The target is a 5'-deoxynucleotidase from a flowering plant (Mesangiospermae), an enzyme that removes the phosphate from deoxynucleoside monophosphates. The sequence here may be only one domain of it.

Target sequence: MAAEPSSSSPSSAVTSDTNTIHPPSSPVRDASPSPFSVIDFLSICHHLKTTKRTGWVRRDVKNPESIADHMYRMSLMALIAPDVPGLDRNKCIKMAIVHDIAEAMIGDITPMDGISKAEKSQREQAALEYMCKIIGEGSRGKEITELWTDYEANSSPEAKFVKDLDKVEMILQALEYEDEQGKDLDEFFQSTAGKFQTEIGKAWASEIVSRRNKN

The binder is a 67-residue helical minibinder.

Starting binder: SIERLRREMEALLEEARERKARGQMKRTARGLQIRGQFEILLRELKQNPEAKRLAEELEEEGRRVFQ

In silico complex, binder last:
């Protein structure tokens, strides 16, 4: 299962000087993403590392996790989860990595931003499309799109699990901030209560709540 | 609203002009983000028939700024 880069002619530019090295005007741009396209995509993804999660910012949490921090820990959760028949662990790991990737473009929109749910969804979809267009129409862009769409639709077992991991990571992080900074972040626990879809999600959430209550 | 979108898009253009003047627009993390954000908002603005003239004006200005 490999994306087949399509073949096409080299770039339109030809080296012109005898005493300089001038590569063609661009790398092969029709078979796989060029280094220029790859670095453009990754440069946008930089914003995942530098954008703080809005929920923590609104509660004046000091040194709040970035979007990338959140996605990374979700990936670790998927990695260490017990085996579940019919659940593709590698797909869950990838889905955690891509589920918030549109936020590299548009940030972490919350209900408090005054943007309708439909408007938020339209912006996220447009951002994903824009970013995947940069990386190109090969198998990598297609896979990112499919994982993101599956997550948003909450239709597969993997999507249901990763949506639970999103909530697990949030309440674990809330617990850590309450402990480290003395914050009262009960609203994050309340907002997720009763919303876990999977047995693993329920079990992990229960353990986090148990630790919170021992204080 | 049309007015909110106009303000957001004009703010993006102003930042883009400033960065372009410093040579910090093309292929930088923020420059790529600004261009993408502008295109996303332009697409949203074009969905409103009452904004057709504004969208055409902003699109043309974007072409000059992002070239």
């Amino acid at each position: 299962m490999a994306a087949e880069p399509s073949s096409s002619s080299p770039s339109s530019a030809v080296t012109s000087d005898t005493n300089t090295i001038h590569p063609p005007s661009s790398p092969v741009r029709d078979a796989s993403p060029s280094p220029f396209s790859v670095i453009d995509f990754l440069s946008i993804c930089h914003h995942l590392k530098t954008t703080k999660r809005t929920g923590w910012v609104r509660r004046d949490v000091k040194n709040p996790e970035s979007i990338a921090d959140h996605m990374y820990r979700m990936s670790l959760m998927a990695l260490i989860a017990p085996d579940v028949p019919g659940l593709d662990r590698n797909k869950c790991i990838k889905m955690a990595i891509v589920h918030d990737i549109a936020e590299a473009m548009i940030g972490d929109i919350t209900p408090m931003d005054g943007i309708s749910k439909a408007e938020k969804s339209q912006r996220e979809q447009a951002a994903l499309e824009y970013m995947c267009k940069i990386i190109g129409e090969g198998s990598r862009g297609k896979e990112i799109t499919e994982l993101w769409t599956d997550y948003e639709a909450n239709s597969s077992p993997e999507a249901k699990f990763v949506k639970d991991l999103d909530k697990v990571e949030m309440i674990l992080q809330a617990l850590e901030y309450e402990d480290e900074q003395g914050k009262d972040l009960d609203e994050f626990f309340q907002s997720t209560a009763g919303k876990f879809q999977t047995e693993i999600g329920k079990a992990w959430a229960s353990e986090i709540v148990s630790r919170r209550n021992k204080n | 609203s049309i007015e909110r979108l106009r303000r957001e898009m004009e703010a993006l253009l102003e930042e883009a002009r400033e960065r372009k003047a410093r040579g910090q627009m093309k292929r930088t993390a923020r420059g790529l983000q600004i261009r993408g954000q502008f295109e996303i908002l332009l697409r949203e603005l074009k969905q409103n028939p009452e904004a057709k003239r504004l969208a055409e004006e902003l699109e043309e200005e974007g072409r000059r700024v992002f070239q």

The site is mostly helical. One stretch offers F36, D40, S43, I44, H46 and H47. Another offers A104, M105 and I106, and a third runs from E119 through Q122, R123, A126, A127 and E129 to Y130. A loop adds G114 and I115. So the surface mixes greasy patches with charges of both signs. The binder covers it mainly with its second helix, helped by R4 and E8 on its first helix and R27 in the loop between them.

All structures and all verdicts on binding below are computed, not measured at the bench. Each step mutates the binder only, and is compared with the working design, meaning the best one so far.

Step 1: R to E at position 43

Of the two, the working design and the E43 variant, the predicted better binder is neither. The working design stays as it is. R43, on the second helix, lies against the target's A126 and forms a salt bridge with E129. E43 has no lasting contact with the target, and I40 also loses its contact with R123. My inference is that the R43 salt bridge adds little to the predicted binding, since even reversing the charge costs almost nothing.

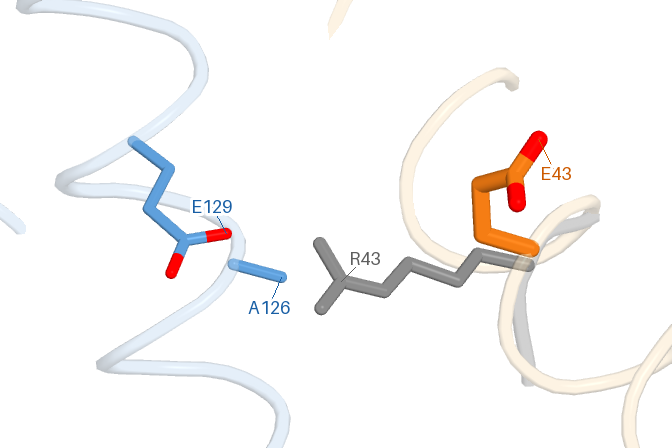
R to E at position 43, with the old side chain in gray, the new one in orange and the target's A126 and E129 in blue. In every panel, a dashed line is a polar contact in that particular model; the text counts only contacts that most of the models share.

Step 2: I to A at position 40

Binding to the target is what is assessed for the A40 variant, and it is predicted to bind far less strongly than the working design, which is kept. I40 sits mid-helix against the target's M105, R123, A126 and A127. With alanine there, the model no longer places the binder reliably, so there are no new contacts to read. Alanine is much smaller than isoleucine, and the likely problem is lost greasy contact in the middle of the interface.

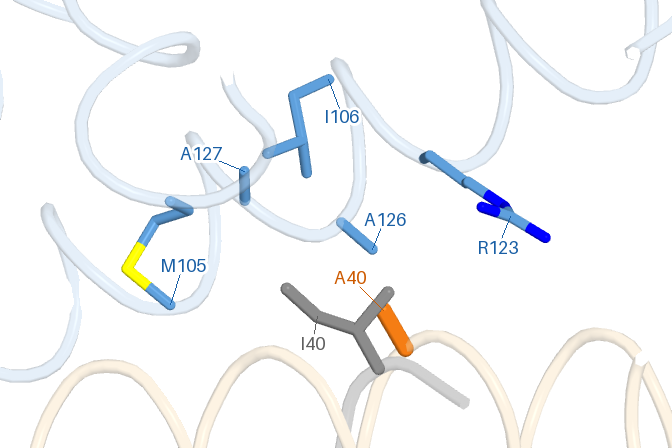
I to A at position 40, with the target's M105, I106, R123, A126 and A127.

Step 3: L to W at position 32

The complex formed by the target and the W32 binder is predicted to be looser than with the working design, so L32 stays. L32 nestles against the target's D40 and I44. W32 keeps both, adds a hydrogen bond to D40 and reaches Y130 and I134. Meanwhile Q33 loses its hydrogen bond to H47, and both Q37 and I40 lose contact with M105. A plausible reading is that the bulky tryptophan gains contacts locally while disturbing its neighbors.

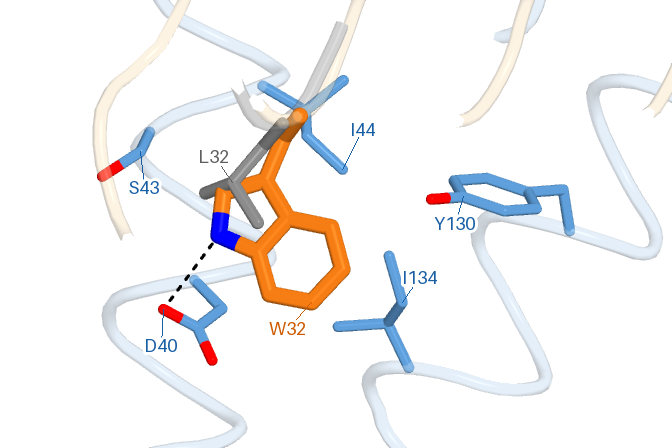
L to W at position 32, with the target's D40, S43, I44, Y130 and I134.

Step 4: G to S at position 36, L to Y at position 41

Of the two, the working design and the S36/Y41 variant, the better binder is predicted to be the working design, by a wide margin. It carries on unchanged. Both positions are at the fringe: G36 only grazes the target's M105 and Y130, and L41 only grazes R123. The variant has no reliable predicted placement. Such slight contacts don't explain so large a drop, and the pair was not separated, so neither mutation can be blamed.

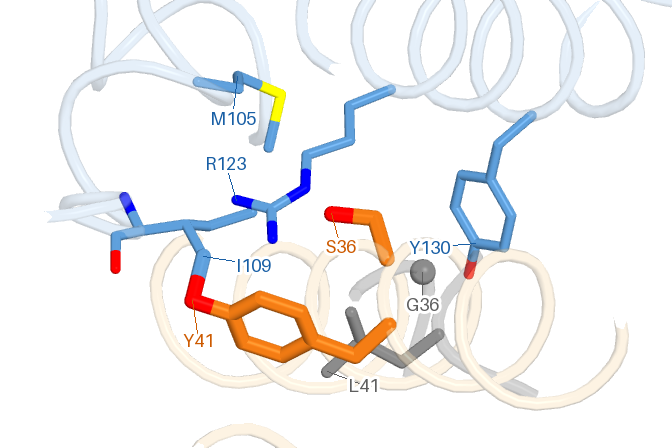
G to S at position 36 and L to Y at position 41, with the target's M105, I109, R123 and Y130.

Step 5: L to F at position 32, R to H at position 35, E to D at position 39

Judged on binding to the target, this triple variant is predicted to bind less strongly than the working design, which is kept. F32 holds on to the target's D40 and I44 and adds I134. H35 brushes Y130 just as R35 did, while D39, one carbon shorter than E39, only skims Y130. Further away, R4 loses its salt bridge with E119, E8 loses its own with R123, and Q33 loses its hydrogen bond to H47. The lost charge pairs may account for the drop, but which mutation causes it is unresolved.

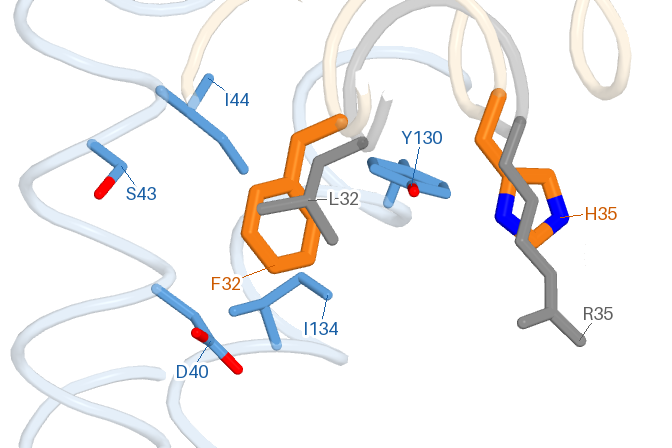
L to F at position 32 and R to H at position 35, with the target's D40, S43, I44, Y130 and I134.

Step 6: R to H at position 27, A to S at position 29

The complex formed by the target and the H27/S29 binder is predicted to be tighter than with the working design, so both mutations are carried forward. R27 lies on the target's F36 and pairs with D40 through a salt bridge. H27 keeps F36 and swaps the salt bridge for a hydrogen bond to D40. S29 keeps A29's contacts with S43 and H46 and its backbone hydrogen bond to H47, and its side chain adds a hydrogen bond to the backbone of S43. Q33 loses its bond to H47. The extra polar contact from serine may help, though the two mutations were not tested apart.

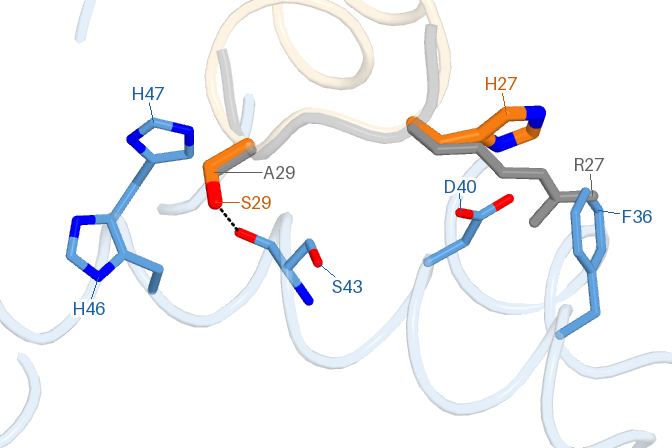
A to S at position 29 and R to H at position 27, with the target's F36, D40, S43, H46 and H47.

Step 7: E to K at position 8, Q to Y at position 33, E to P at position 44

Of the two, the working design and the K8/Y33/P44 variant, the predicted better binder is the working design, by far, and it stays. E8 and E44 each form a salt bridge with the target's R123, although E44 also sits close to the like-charged E119. K8 merely touches I109 and P44 merely touches Q122. Y33 keeps H47, M105 and a hydrogen bond to D108, but loses the one to the backbone of A104. The backbones of L32 and G36 gain hydrogen bonds to Y130. Losing both salt bridges to R123 is a reasonable suspect, not a proven one.

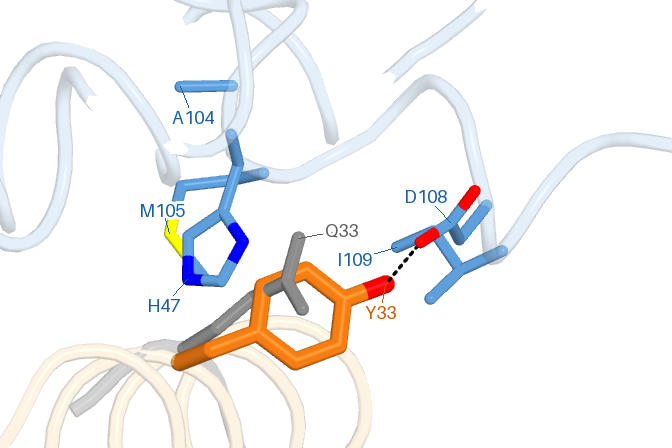
Q to Y at position 33, with the target's H47, A104, M105, D108 and I109.

Step 8: L to G at position 5, I to E at position 40, L to Y at position 41

Assessed for binding to the target, the G5/E40/Y41 variant is predicted to bind far less strongly than the working design, which remains. I40 now touches the target's M105, I109, R123, A126 and A127, while L5 and L41 make only marginal contact, with R123 in reach of both. The variant's placement is unreliable. A charged glutamate suits a largely greasy patch poorly, which fits the loss seen with A40, but the other two mutations may contribute.

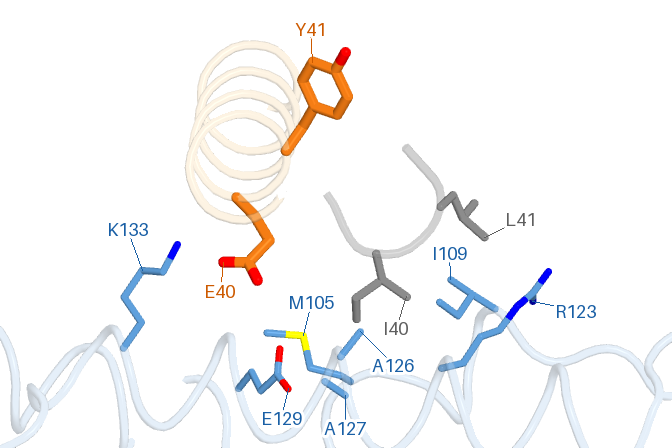
I to E at position 40 and L to Y at position 41, with the variant laid onto the earlier design's pose, near the target's M105, I109, R123, A126, A127, E129 and K133.

Step 9: R to T at position 4, H to F at position 27, L to Y at position 32

The complex formed by the target and the T4/F27/Y32 binder is predicted to be much looser than with the working design, so none of the three is kept. R4 lightly touches the target's D113, G114 and I115, and T4 touches nothing steadily. F27 still covers F36 but drops D40 altogether. Y32 keeps D40 and I44, adding S43 and a hydrogen bond to D40. Phenylalanine's side chain cannot hydrogen-bond to D40 as histidine's does, which may be part of the cost.

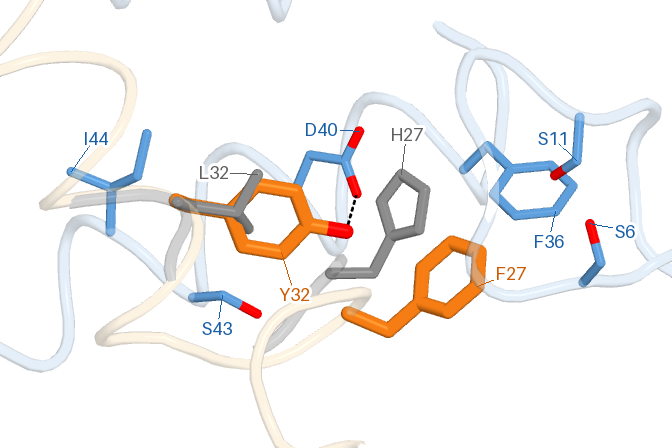
L to Y at position 32 and H to F at position 27, with the old binder laid onto the new pose, near the target's S6, S11, F36, D40, S43 and I44.

Step 10: S to Y at position 29

Of the two, the working design and the Y29 variant, the better binder is predicted to be the working design, by a large margin, so S29 stays. Y29 still touches the target's S43 and H46, adds H47 and keeps the backbone hydrogen bond to H47. It loses the side-chain bond to the backbone of S43. Elsewhere, L32's backbone bonds to Y130, Q33 bonds to H47 and R35 rests on Y130. Those gains don't rescue it; tyrosine is probably too big for this spot.

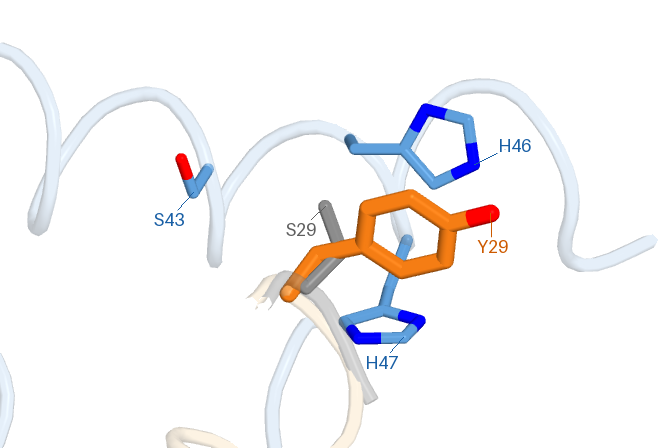
S to Y at position 29, with the target's S43, H46 and H47.

Step 11: R to E at position 4, S to A at position 29, Q to E at position 37

On binding to the target, the E4/A29/E37 variant is predicted to do less well than the working design, which is kept. The whole binder shifts. E4 loses R4's light touch on the target's D113, G114 and I115. A29 keeps S43, H46 and the backbone bond to H47, but not the side-chain bond to S43's backbone. E37 grazes M105, where Q37 hydrogen-bonds to its backbone and also touches I109. L32's backbone gains a bond to Y130 and Q33 one to H47, while R43 leaves A126. Two lost side-chain hydrogen bonds may matter, but the shift blurs any assignment.

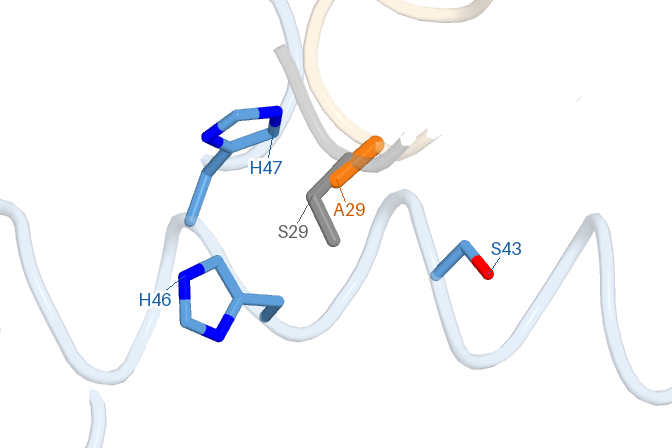
S to A at position 29, with the target's S43, H46 and H47.

Step 12: Q to I at position 33, Q to N at position 37, I to Q at position 40

The complex formed by the target and the I33/N37/Q40 binder is predicted to be far looser than with the working design, which carries on. Q33 hydrogen-bonds to the target's D108 and the backbone of A104 while resting on H47 and M105. Q37 bonds to M105's backbone, and I40 fills the patch around M105, I109, R123, A126 and A127. The variant cannot be placed reliably. It puts a greasy residue where a polar one was bonding and a polar one where a greasy one was packed, a likely mismatch, though no single mutation is isolated.

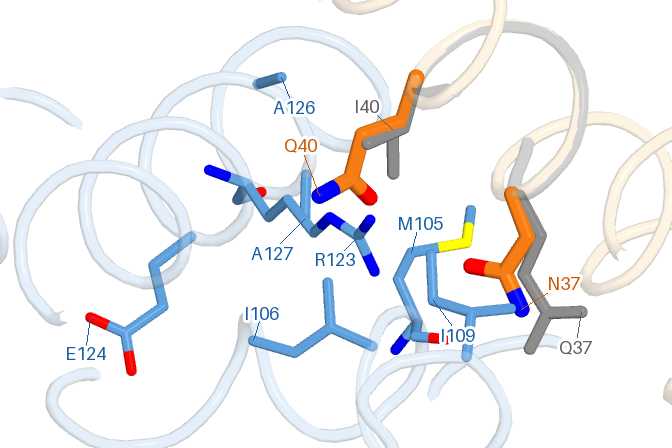
I to Q at position 40 and Q to N at position 37, with the variant laid onto the earlier design's pose, near the target's M105, I106, I109, R123, E124, A126 and A127.

Step 13: E to G at position 39

Of the two, the working design and the G39 variant, the predicted better binder is neither, and E39 stays. E39 lies against the target's Y130. G39 has no side chain to do so, while L32's backbone gains a hydrogen bond to Y130. The E39 contact therefore seems to count for little in the prediction.

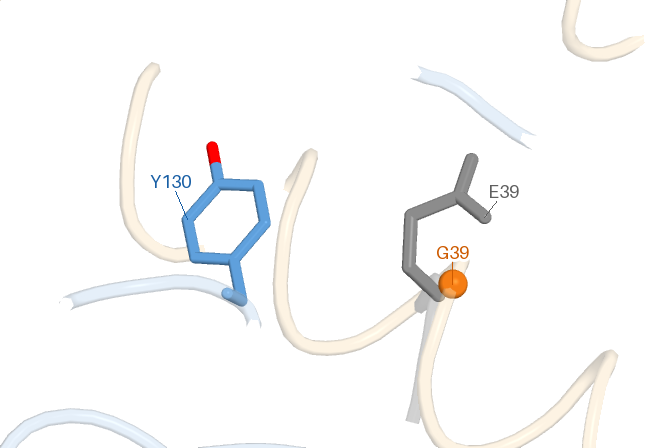
E to G at position 39, with the target's Y130.

Step 14: L to F at position 32, R to K at position 43

Binding to the target is the test for the F32/K43 variant, and it is predicted to bind far less strongly than the working design, so both mutations are dropped. F32 keeps the target's D40 and I44. K43 keeps the salt bridge with E129 but leaves A126, and H27 loses its packing against D40. These small changes don't explain such a large drop, and the pair was not split.

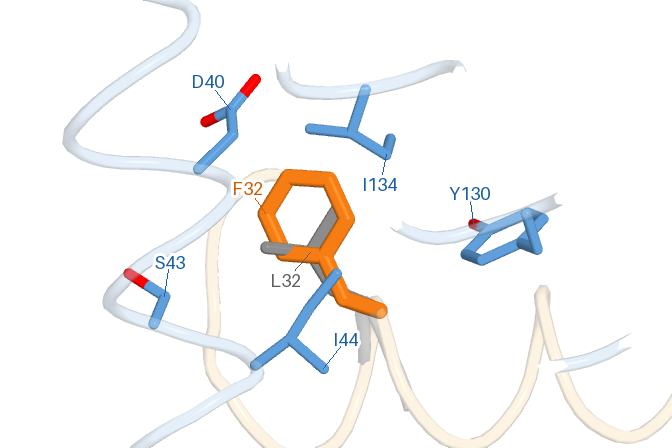
L to F at position 32, with the target's D40, S43, I44, Y130 and I134.

Step 15: E to F at position 44

The complex formed by the target and the F44 binder is predicted to be tighter than with the working design, so F44 is carried forward. E44 has a salt bridge with the target's R123 but sits against the like-charged E119. F44 gives up both and settles on Q122, R123 and A126. H27 loses packing on D40, I40 on R123 and R43 on A126. Presumably a broad greasy ring, free of the clash with E119, outweighs the lost salt bridge.

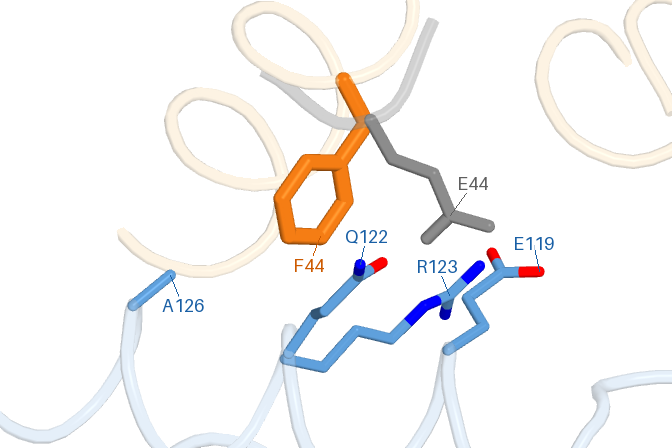
E to F at position 44, with the target's E119, Q122, R123 and A126.

Step 16: K to D at position 26, Q to G at position 47, K to R at position 52

Of the two, the working design and the D26/G47/R52 variant, the better binder is predicted to be the variant, and all three mutations are carried forward. Position 26 is in the loop, 47 on the second helix and 52 on the third. None has a steady contact with the target before or after. The contacts don't explain the gain, and nothing shows which mutation brings it.

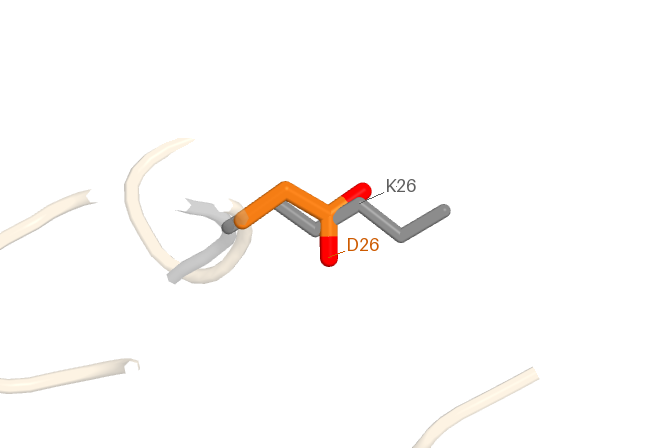
K to D at position 26, where no target residue is close enough to be drawn.

Step 17: H to I at position 27, L to R at position 32, Q to N at position 33

Assessed for binding to the target, the I27/R32/N33 variant is predicted to bind far less strongly than the working design, which stays. H27 covers the target's F36 and hydrogen-bonds to D40, L32 sits on D40 and I44, and Q33 touches H47 and M105 while bonding to A104's backbone. The variant has no dependable placement. Isoleucine cannot replace histidine's hydrogen bond, one possible cause among the three.

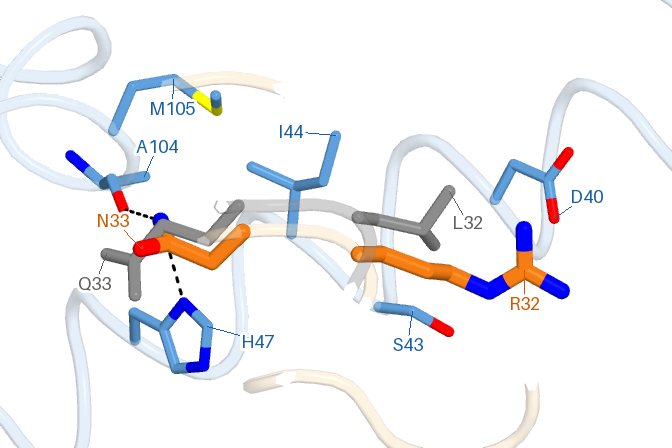
Q to N at position 33 and L to R at position 32, with the target's D40, S43, I44, H47, A104 and M105.

Where the design ends up

The best design overall is the one from step 16, with H27, S29, F44, D26, G47 and R52. It is predicted to bind far better than the starting binder.

Final binder: SIERLRREMEALLEEARERKARGQMDHTSRGLQIRGQFEILLRFLKGNPEARRLAEELEEEGRRVFQ

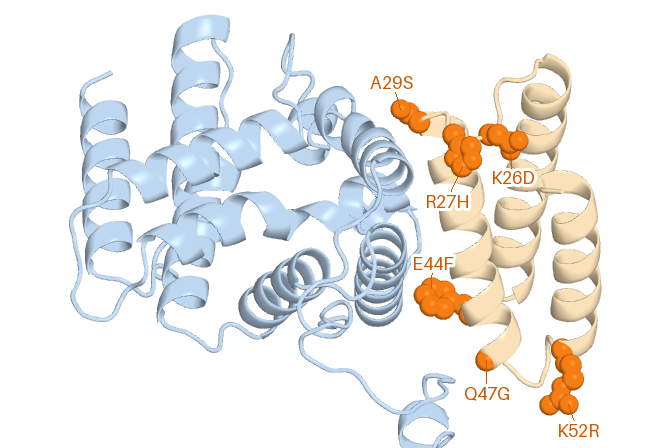
The whole final complex, with the target in pale blue, the binder in pale orange and the side chains that differ from the start as orange spheres.

What this target wants from a binder

The predictions favor a second helix with a greasy core. Position 40 wants a sizeable aliphatic side chain against A126 and A127: alanine alone is very costly, and glutamate and glutamine fail in combinations. Position 32 favors leucine beside D40 and I44. Tryptophan alone is worse, and phenylalanine, tyrosine and arginine all appear in losing combinations, so extra contacts there are no guarantee.

Position 29 wants something small. Serine can bond to S43's backbone, alanine is workable, and tyrosine is strongly disfavored. Histidine at 27 suits F36 and D40, though its benefit was never separated from serine's. Glutamine at 33 and 37 reaches the backbones of A104 and M105, and every replacement tried came in a losing group. At 44, phenylalanine is favored over glutamate, which sits too near E119.

On the first helix, R4 and E8 pair with E119 and R123 in the final model. Keeping them is sensible, but their worth was not tested alone. Positions 39 and 43 look forgiving: glycine and glutamate, respectively, change little. Avoid shrinking position 40, crowding position 29, or judging a mutation by its new contacts alone. The gain at 26, 47 and 52 is a reminder that contacts do not explain everything.